# Shaping a nanobody against a FABP family protein

A histidine on a strand near the target's C-terminus stands out at this site, because the starting nanobody's CDR3 loop hydrogen-bonds to it through the loop's own backbone. The target is a FABP family protein from Actinomycetota, and the binder is a 119-residue VHH.

Target sequence: MAFEKCSPELIMKRLEGVWHGQGGGSYPEIGEFDFLENIEFKRSPKGFMRYSQSTTSLQGSPMHQELGYMRVDEHSGSLELLIVQPTGIAEVLVGEVMRDGEDFRFELNSNAVATSPSAKEVTRTGRYYYLENGALSYQLHMEAVGEEYQLHLEASLVRSEGN

Starting nanobody: QVKLEESGGGLVQAGRSLRLSCAASEHLDDYDFSGWFRQAPGKERESVAVIGTTPSDTSYADSVKGRFTISRDNAKKTLYLQMNSLKPEDTAVYYCAAIDPWEKGGASWGQGTQVTVSS

A model of the two together, with the target as the first chain:
């Protein structure tokens, strides 16, 4: 079995809806942490898809949220994901959609990262998504000035609509 | 960057209590977590107690459960650690931290306060 490039529109259809799951990360100074996550992809009438995300602690305390849009780059046939974070970071992520049967992979890398003057400086991000066996999982990678590009967070989610 | 300053450490006899305070330059409930960590000589820094944005969202290292209590006063921008039934094994430098796992860097740290528990 091998992953091959496919139309980005296929993943847009598969992502639509509400997803819920758990994630976490490990930081050298603070150790391991966990969170619960909700992601919604909502198709707009004009064909792009709204992205919203929120996390809580395992006990339900609010943590992170972010908003964005997913769209297709008509010139290259690539998938784009534009995200803003309350930490003062904006990302423009680009990648190809790869398919193997009913499994999908889309590894998005920052084409650009902008930071507000008060934010910690982040220069590069990557969001690597896998849709397999009805589960949406991802790894978030980051690079800051003076630090190496490295894994920051990961999560695994399932669709929360329907039984 | 939030500035954090610990106080309340010192030398104390085993079985007694201490209360640590951490004064912050910002409201700590704006961070996903805030907490206390400790480092004994020759050992790695370890988590002691962590509190989330909701005051009841607390977690503790197994070695301190039932003896230590973390709390936060948001109006005073202060984090507390009540340390009861102290043991010589609790001897360490205690650090206050404000933590946002989603933000690059993850944590801001204080300078630490020494706690020494004599037998």
């Amino acid at each position: 079995m091998a992953f091959e490039k496919c139309s980005p529109e296929l993943i847009m259809k598969r992502l639509e809806g509400v997803w819920h799951g758990q994630g976490g990360g490990s930081y050298p100074e603070i150790g391991e942490f966990d969170f619960l996550e909700n992601i919604e992809f909502k198709r707009s009438p004009k064909g792009f898809m709204r992205y919203s995300q929120s996390t809580t602690s395992l006990q339900g305390s609010p943590m992170h949220q972010e908003l964005g849009y997913m769209r297709v780059d008509e010139h290259s046939g690539s998938l784009e994901l534009l995200i803003v974070q309350p930490t003062g970071i904006a990302e423009v992520l680009v990648g190809e959609v790869m398919r193997d049967g009913e499994d999908f992979r889309f590894e998005l890398n920052s084409n650009a990262v902008a930071t507000s003057p008060s934010a910690k400086e982040v220069t590069r991000t990557g969001r690597y998504y896998y849709l397999e066996n009805g589960a949406l999982s991802y790894q978030l990678h980051m690079e800051a000035v003076g630090e190496e590009y490295q894994l920051h967070l990961e999560a695994s989610l399932v669709r929360s609509e329907g039984n | 960057q939030v500035k954090l300053e610990e106080s309340g450490g010192g030398l104390v006899q085993a079985g007694r209590s201490l209360r640590l305070s951490c004064a912050a330059s910002e409201h700590l409930d704006d961070y996903d977590f805030s907490g206390w960590f400790r480092q004994a000589p020759g050992k790695e820094r370890e988590s002691v107690a962590v509190i989330g944005t909701t005051p009841s969202d607390t977690s503790y290292a197994d070695s301190v459960k039932g003896r230590f209590t973390i709390s936060r006063d948001n109006a005073k921008k202060t984090l507390y650690l009540q340390m009861n039934s102290l043991k010589p094994e609790d001897t360490a430098v205690y650090y206050c931290a404000a933590i946002d796992p989603w933000e690059k860097g993850g944590a801001s740290w204080g300078q630490g306060t020494q706690v020494t528990v004599s037998s």

All structures and binding outcomes here come from computation, not measurement. Numbering is sequential along each chain, with no antibody scheme. Each candidate is built on, and compared with, the best design so far, called the reference.

## 1. D57Y and I99A

With D57Y in CDR2 and I99A in CDR3, the candidate ranks far worse and has no reliable pose. In the reference, binder Asp57 hydrogen-bonds to target Ser57 and Ser61, while binder Ile99 rests on target Ile30. Tyrosine may be too bulky for that polar spot, or alanine too short to reach Ile30.

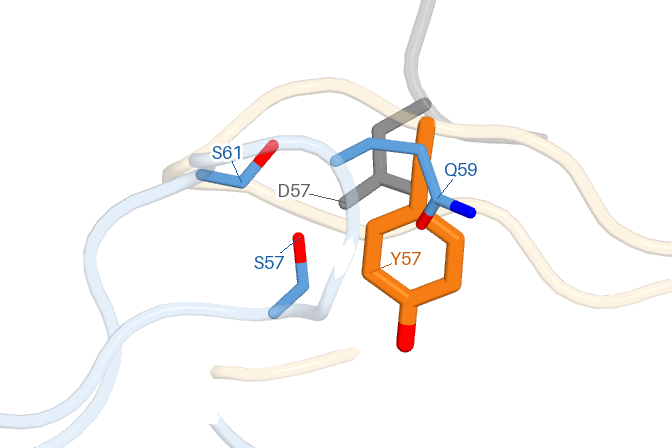
D57Y laid onto the reference pose, with the old side chain gray, the new one orange, and target Ser57, Gln59 and Ser61 blue. In every panel, a dashed line is a polar contact in that particular model; some don't hold up in repeat predictions, and the text doesn't count them.

## 2. D32S and P101L

D32S in CDR1 with P101L in CDR3 is predicted to weaken binding greatly, leaving the pose uncertain. Both original residues lie against target Met63, and Pro101 also meets target Phe33 and makes a backbone hydrogen bond to His152. Serine may lose the methionine contact, or leucine may crowd the patch.

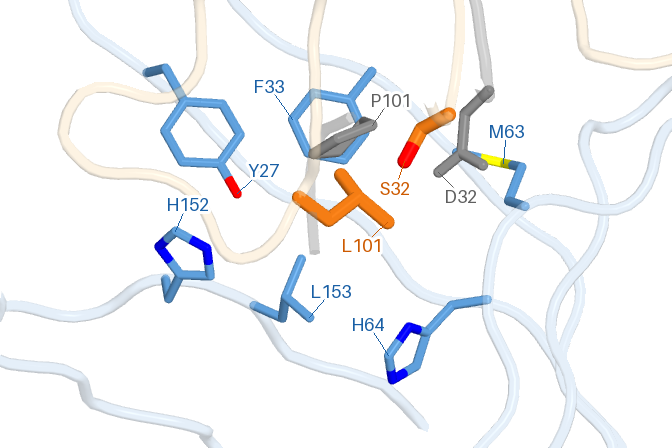
P101L and D32S near target Phe33, Met63 and His152.

## 3. I99T and G106E

The CDR3 substitutions I99T and G106E come out far behind in the prediction, without a dependable pose. Ile99 originally packs against target Ile30, which Gly106 only grazes. Threonine and glutamate both bring polarity to this hydrophobic spot, a plausible cost.

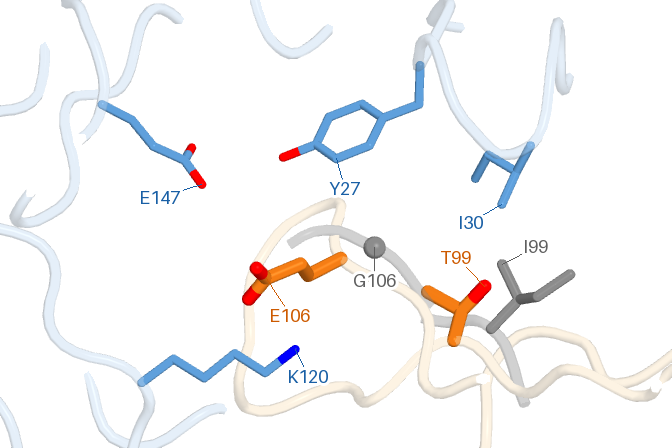
I99T and G106E laid onto the reference pose, with target Tyr27 and Ile30.

## 4. P101V and A107V

Combining P101V and A107V in CDR3 ranks far better, and both carry forward into the new reference. Val101 keeps proline's contacts with target Phe33, Met63 and His152. Where alanine hardly reached target Ile30, Val107 packs against both it and Tyr27.

Binder Ile99 also gains Tyr27, and framework Arg45 forms a salt bridge with target Glu29 as binder Trp109 loses its hydrogen bond there. A fuller hydrophobic cluster is a likely explanation, although neither valine is tested alone.

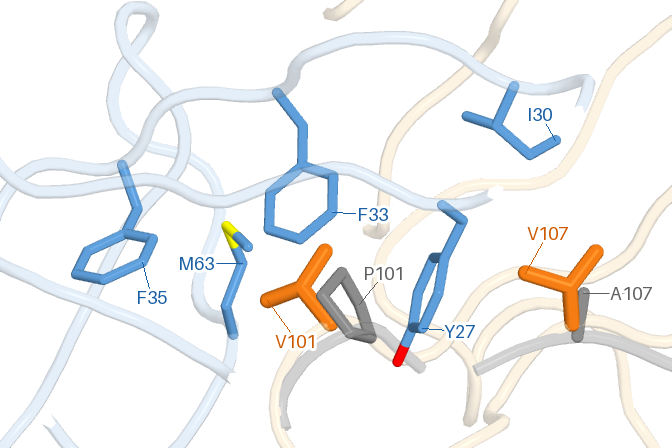
P101V and A107V with target Tyr27, Ile30, Phe33 and Met63.

## 5. W102L and K104Y

W102L and K104Y, both in CDR3, are predicted to be strongly deleterious. Trp102 contacts target Thr55, His64, Leu140 and Leu153, with a backbone hydrogen bond to His152; leucine meets only Met63 and His64. Tyr104 still lies against target Met142, Ala144 and Glu147, but loses lysine's hydrogen bonds to Lys120 and the Met142 and Glu148 backbones. Either set of losses could matter.

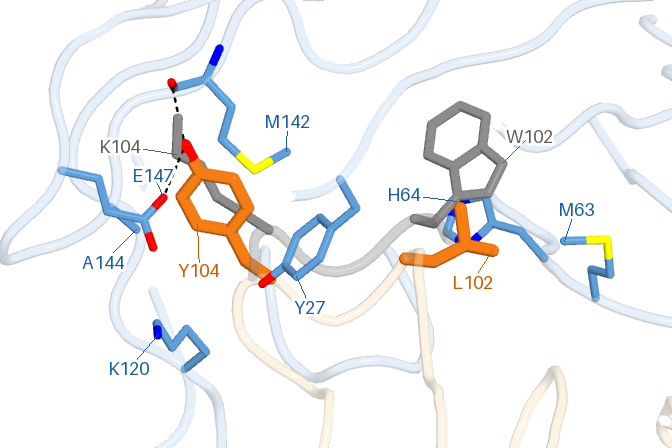
W102L and K104Y with target Met63, His64, Met142 and Glu147.

## 6. T54N and V101F

The candidate with T54N in CDR2 and V101F in CDR3 ranks worse. Asn54 bonds to target Ser61 through its backbone, replacing threonine's hydrogen bond. Phe101 adds contacts with target Tyr27 and Ile30 but loses the bond to His152, and binder Ile99 parts from Tyr27. The large ring may disturb the cluster it joins.

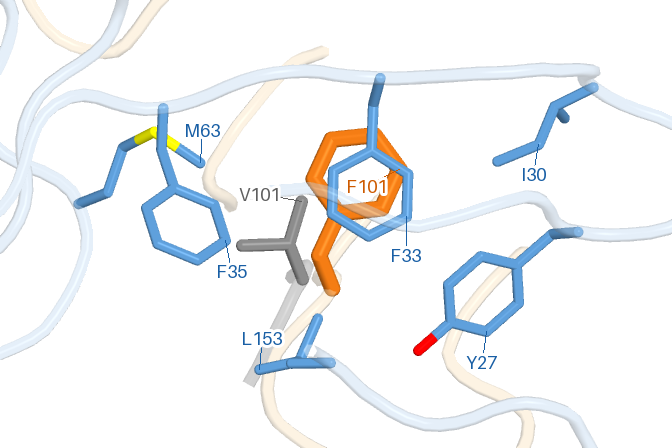
V101F with target Tyr27, Ile30, Phe33 and Met63.

## 7. V101P and E103L

Restoring proline with V101P while adding E103L in CDR3 is predicted to weaken binding. Pro101 retains valine's contacts and adds a backbone bond to target Tyr27. Leu103 keeps glutamate's backbone bond to that tyrosine and reaches target Lys120. However, the Arg45 salt bridge to target Glu29 and the Ile99 contact with Tyr27 disappear, which may outweigh the gains.

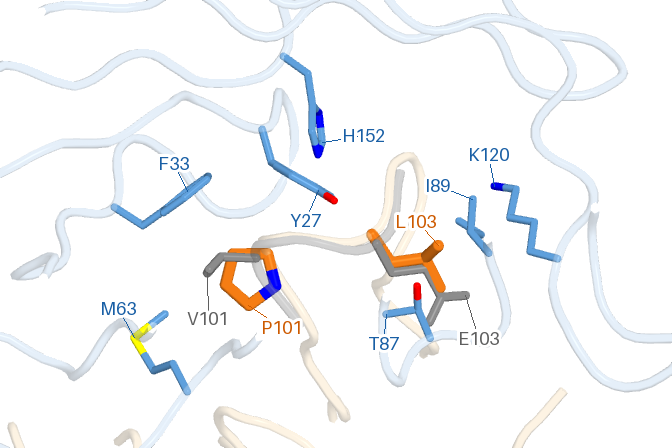
V101P and E103L with target Tyr27, Phe33, Met63 and Lys120.

## 8. E103Q and G105Y

E103Q with G105Y in CDR3 comes out behind in the prediction. Gln103 preserves the backbone bond to target Tyr27 and touches Thr87. Tyr105, replacing a glycine that only skims the surface, bonds to target Lys120 through its backbone and lies against Glu147. Binder Arg45 again loses its salt bridge and Ile99 its Tyr27 contact, suggesting that the binder sits differently.

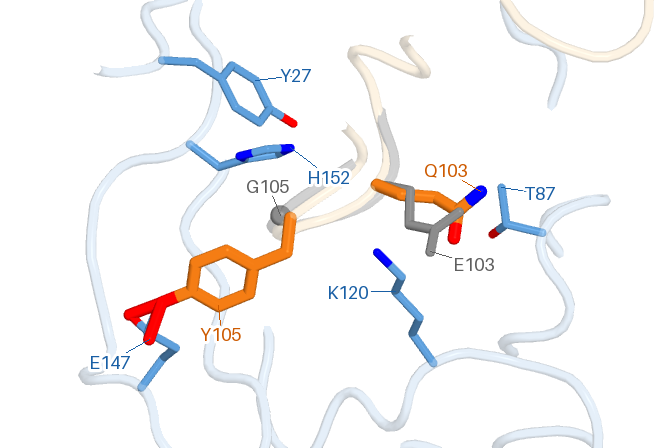
G105Y and E103Q with target Tyr27, Thr87, Lys120 and Glu147.

## 9. K104E and G105I

The CDR3 pair K104E and G105I ranks worse. Glu104 trades lysine's hydrogen bonds for ones to target Gln150 and the Glu143 and Ala144 backbones. Ile105 gains contact with target Ala144 and Glu147, while binder Gly106 loses its backbone bond to Tyr27. A negative charge probably suits this acidic patch poorly, and isoleucine may strain the loop.

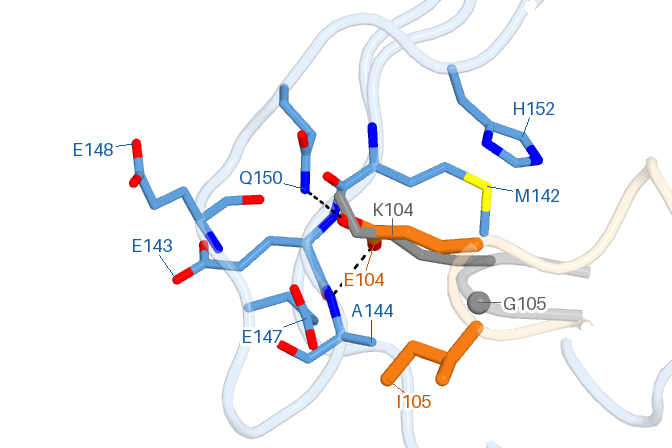
K104E and G105I with target Glu143, Ala144, Glu147 and Gln150.

## 10. E103D and G105S

E103D and G105S, two modest changes in CDR3, are predicted to be deleterious. Both new residues touch target Lys120, and Asp103 keeps the backbone bond to Tyr27. Yet binder Lys104 loses its bonds to the target's Met142 and Glu148 backbones, and Ile99 leaves Tyr27. Every replacement of Gly105 so far accompanies a setback, so the loop may rely on glycine's flexibility.

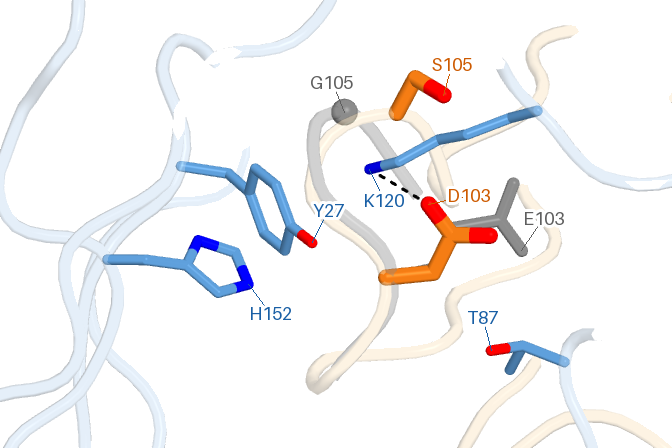
E103D and G105S with target Tyr27 and Lys120.

## 11. W102D and K104L

W102D with K104L in CDR3 is predicted to be neutral, so the reference stays. Asp102 gives up tryptophan's contacts with target Leu140, Leu153 and His152, but hydrogen-bonds to His64 and touches Thr87. Leu104 loses lysine's bonds to the target's Met142 and Glu148 backbones, yet packs along Met142, Glu143, Glu147, Gln150 and His152.

These gains may offset the losses. Evidently tryptophan is not indispensable in the model, so its removal alone is a doubtful explanation for candidate 5.

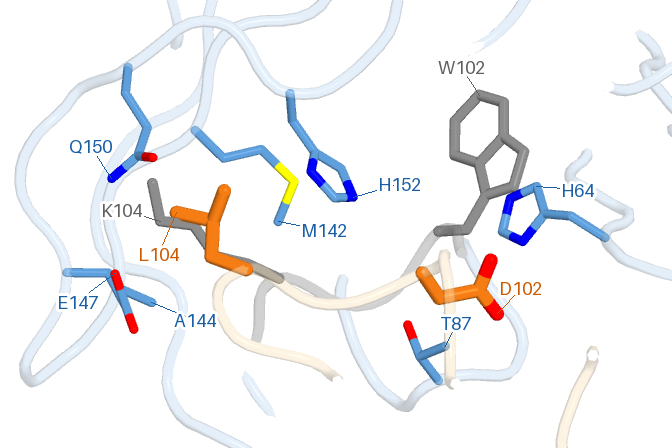
K104L and W102D with target His64, Thr87, Met142 and Gln150.

## 12. D32S and I99R

Pairing D32S in CDR1 with I99R in CDR3 ranks far worse, and no trustworthy pose emerges. In the reference, Asp32 touches target Met63 and Ile99 packs against Tyr27 and Ile30. Charged arginine seems ill suited to that cluster, but D32S also appears in candidate 2 and remains a suspect.

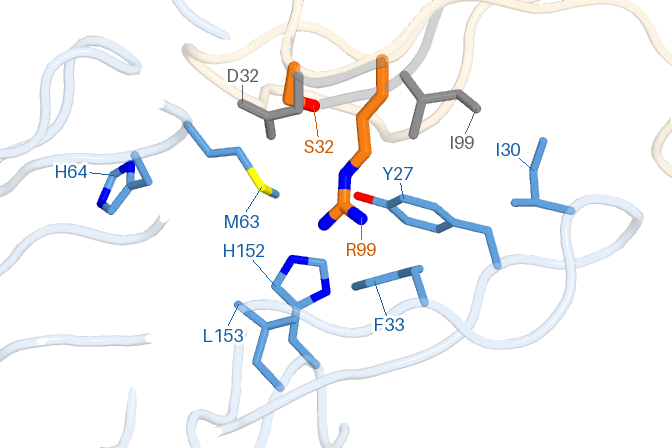
I99R and D32S laid onto the reference pose, with target Tyr27, Ile30 and Met63.

## 13. D57N and G106L

D57N in CDR2 and G106L in CDR3 come out far behind in the prediction, with the pose unresolved. Binder Asp57 hydrogen-bonds to target Ser57, Gln59 and Ser61, and Gly106 bonds to Tyr27 through its backbone. Asparagine swaps an acceptor oxygen for a donor group, which could upset the CDR2 network. Alternatively, position 106 may lack room for a side chain.

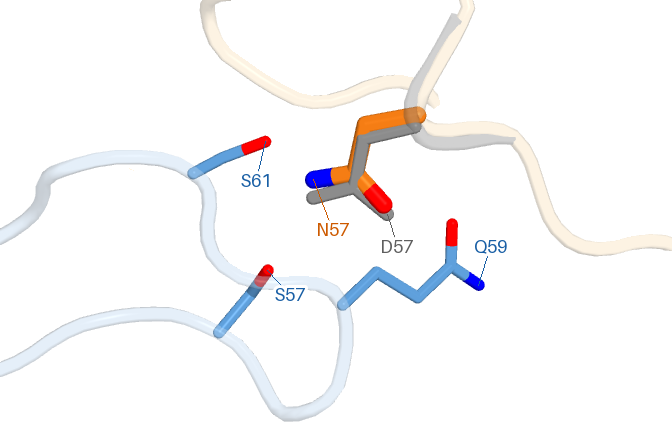
D57N laid onto the reference pose, with target Ser57, Gln59 and Ser61.

## 14. G52Y and T54N

The CDR2 substitutions G52Y and T54N are predicted to strengthen binding, and both join the reference. Tyr52 lies against target Ser57, where glycine made no lasting contact. Asn54 again bonds to target Ser61 through its backbone, while binder Thr53 and Thr58 lose hydrogen bonds to Pro62 and Gln59. The added aromatic surface may compensate, though its effect cannot be separated from that of Asn54.

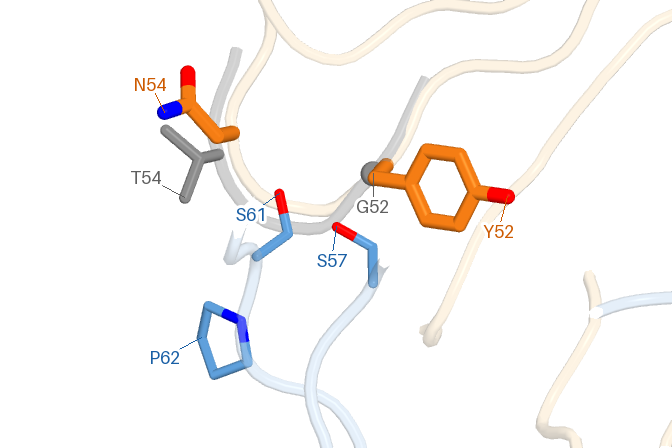
T54N and G52Y with target Ser57, Ser61 and Pro62.

## 15. E103I and K104R

With E103I and K104R in CDR3, the candidate ranks better and becomes the reference. Ile103 keeps the backbone bond to target Tyr27 and adds packing against Thr87, Lys120, Val122 and Met142. Arg104 exchanges lysine's bonds to the target's Met142 and Glu148 backbones for a salt bridge with Glu147 and hydrogen bonds to His152 and the Ser26 backbone. Hydrophobic burial and charge pairing plausibly both contribute.

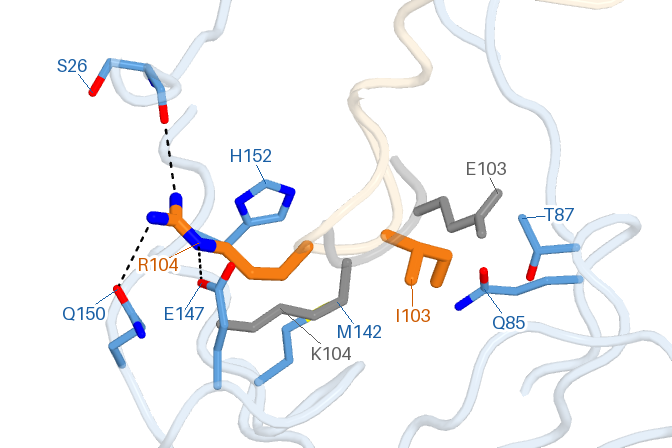
K104R and E103I with target Ser26, Thr87, Met142, Glu147 and His152.

## What the target favors

Candidate 15 is the best overall, carrying G52Y, T54N, P101V, E103I, K104R and A107V. It ranks far better than the start and has a confidently predicted interface.

Final nanobody: QVKLEESGGGLVQAGRSLRLSCAASEHLDDYDFSGWFRQAPGKERESVAVIYTNPSDTSYADSVKGRFTISRDNAKKTLYLQMNSLKPEDTAVYYCAAIDVWIRGGVSWGQGTQVTVSS

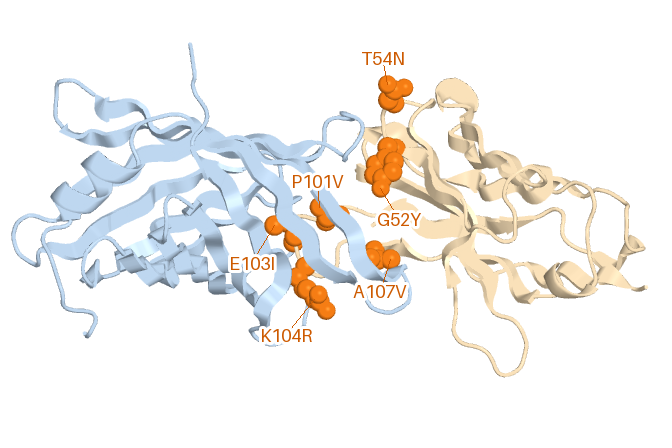
The final complex, with the target pale blue, the binder pale orange, and side chains that differ from the start as orange spheres.

The predictions favor compact hydrophobic side chains at binder positions 99, 101 and 107, covering target Tyr27, Ile30, Phe33 and Met63. Binder Trp102 reaches target Phe35, His64, Leu140 and Leu153, although aspartate is tolerated there alongside Leu104. Isoleucine at binder position 103 suits target Val122 and Met142, and arginine at 104 complements Glu147. CDR3 backbone bonds to target Tyr27 and His152 support this packing.

Outside CDR3, the favored arrangement has binder Asp57 bonding to target Ser57, Gln59 and Ser61, with Tyr52 and Asn54 nearby. Binder Asp32 rests on target Met63, and Arg45 pairs with target Glu29.

In the binder, the predictions discourage replacing Asp32, Asp57, Ile99, Gly105 or Gly106, putting leucine or phenylalanine at 101, and putting glutamate or tyrosine at 104. Because every substitution is tested with a partner, these preferences remain inferences.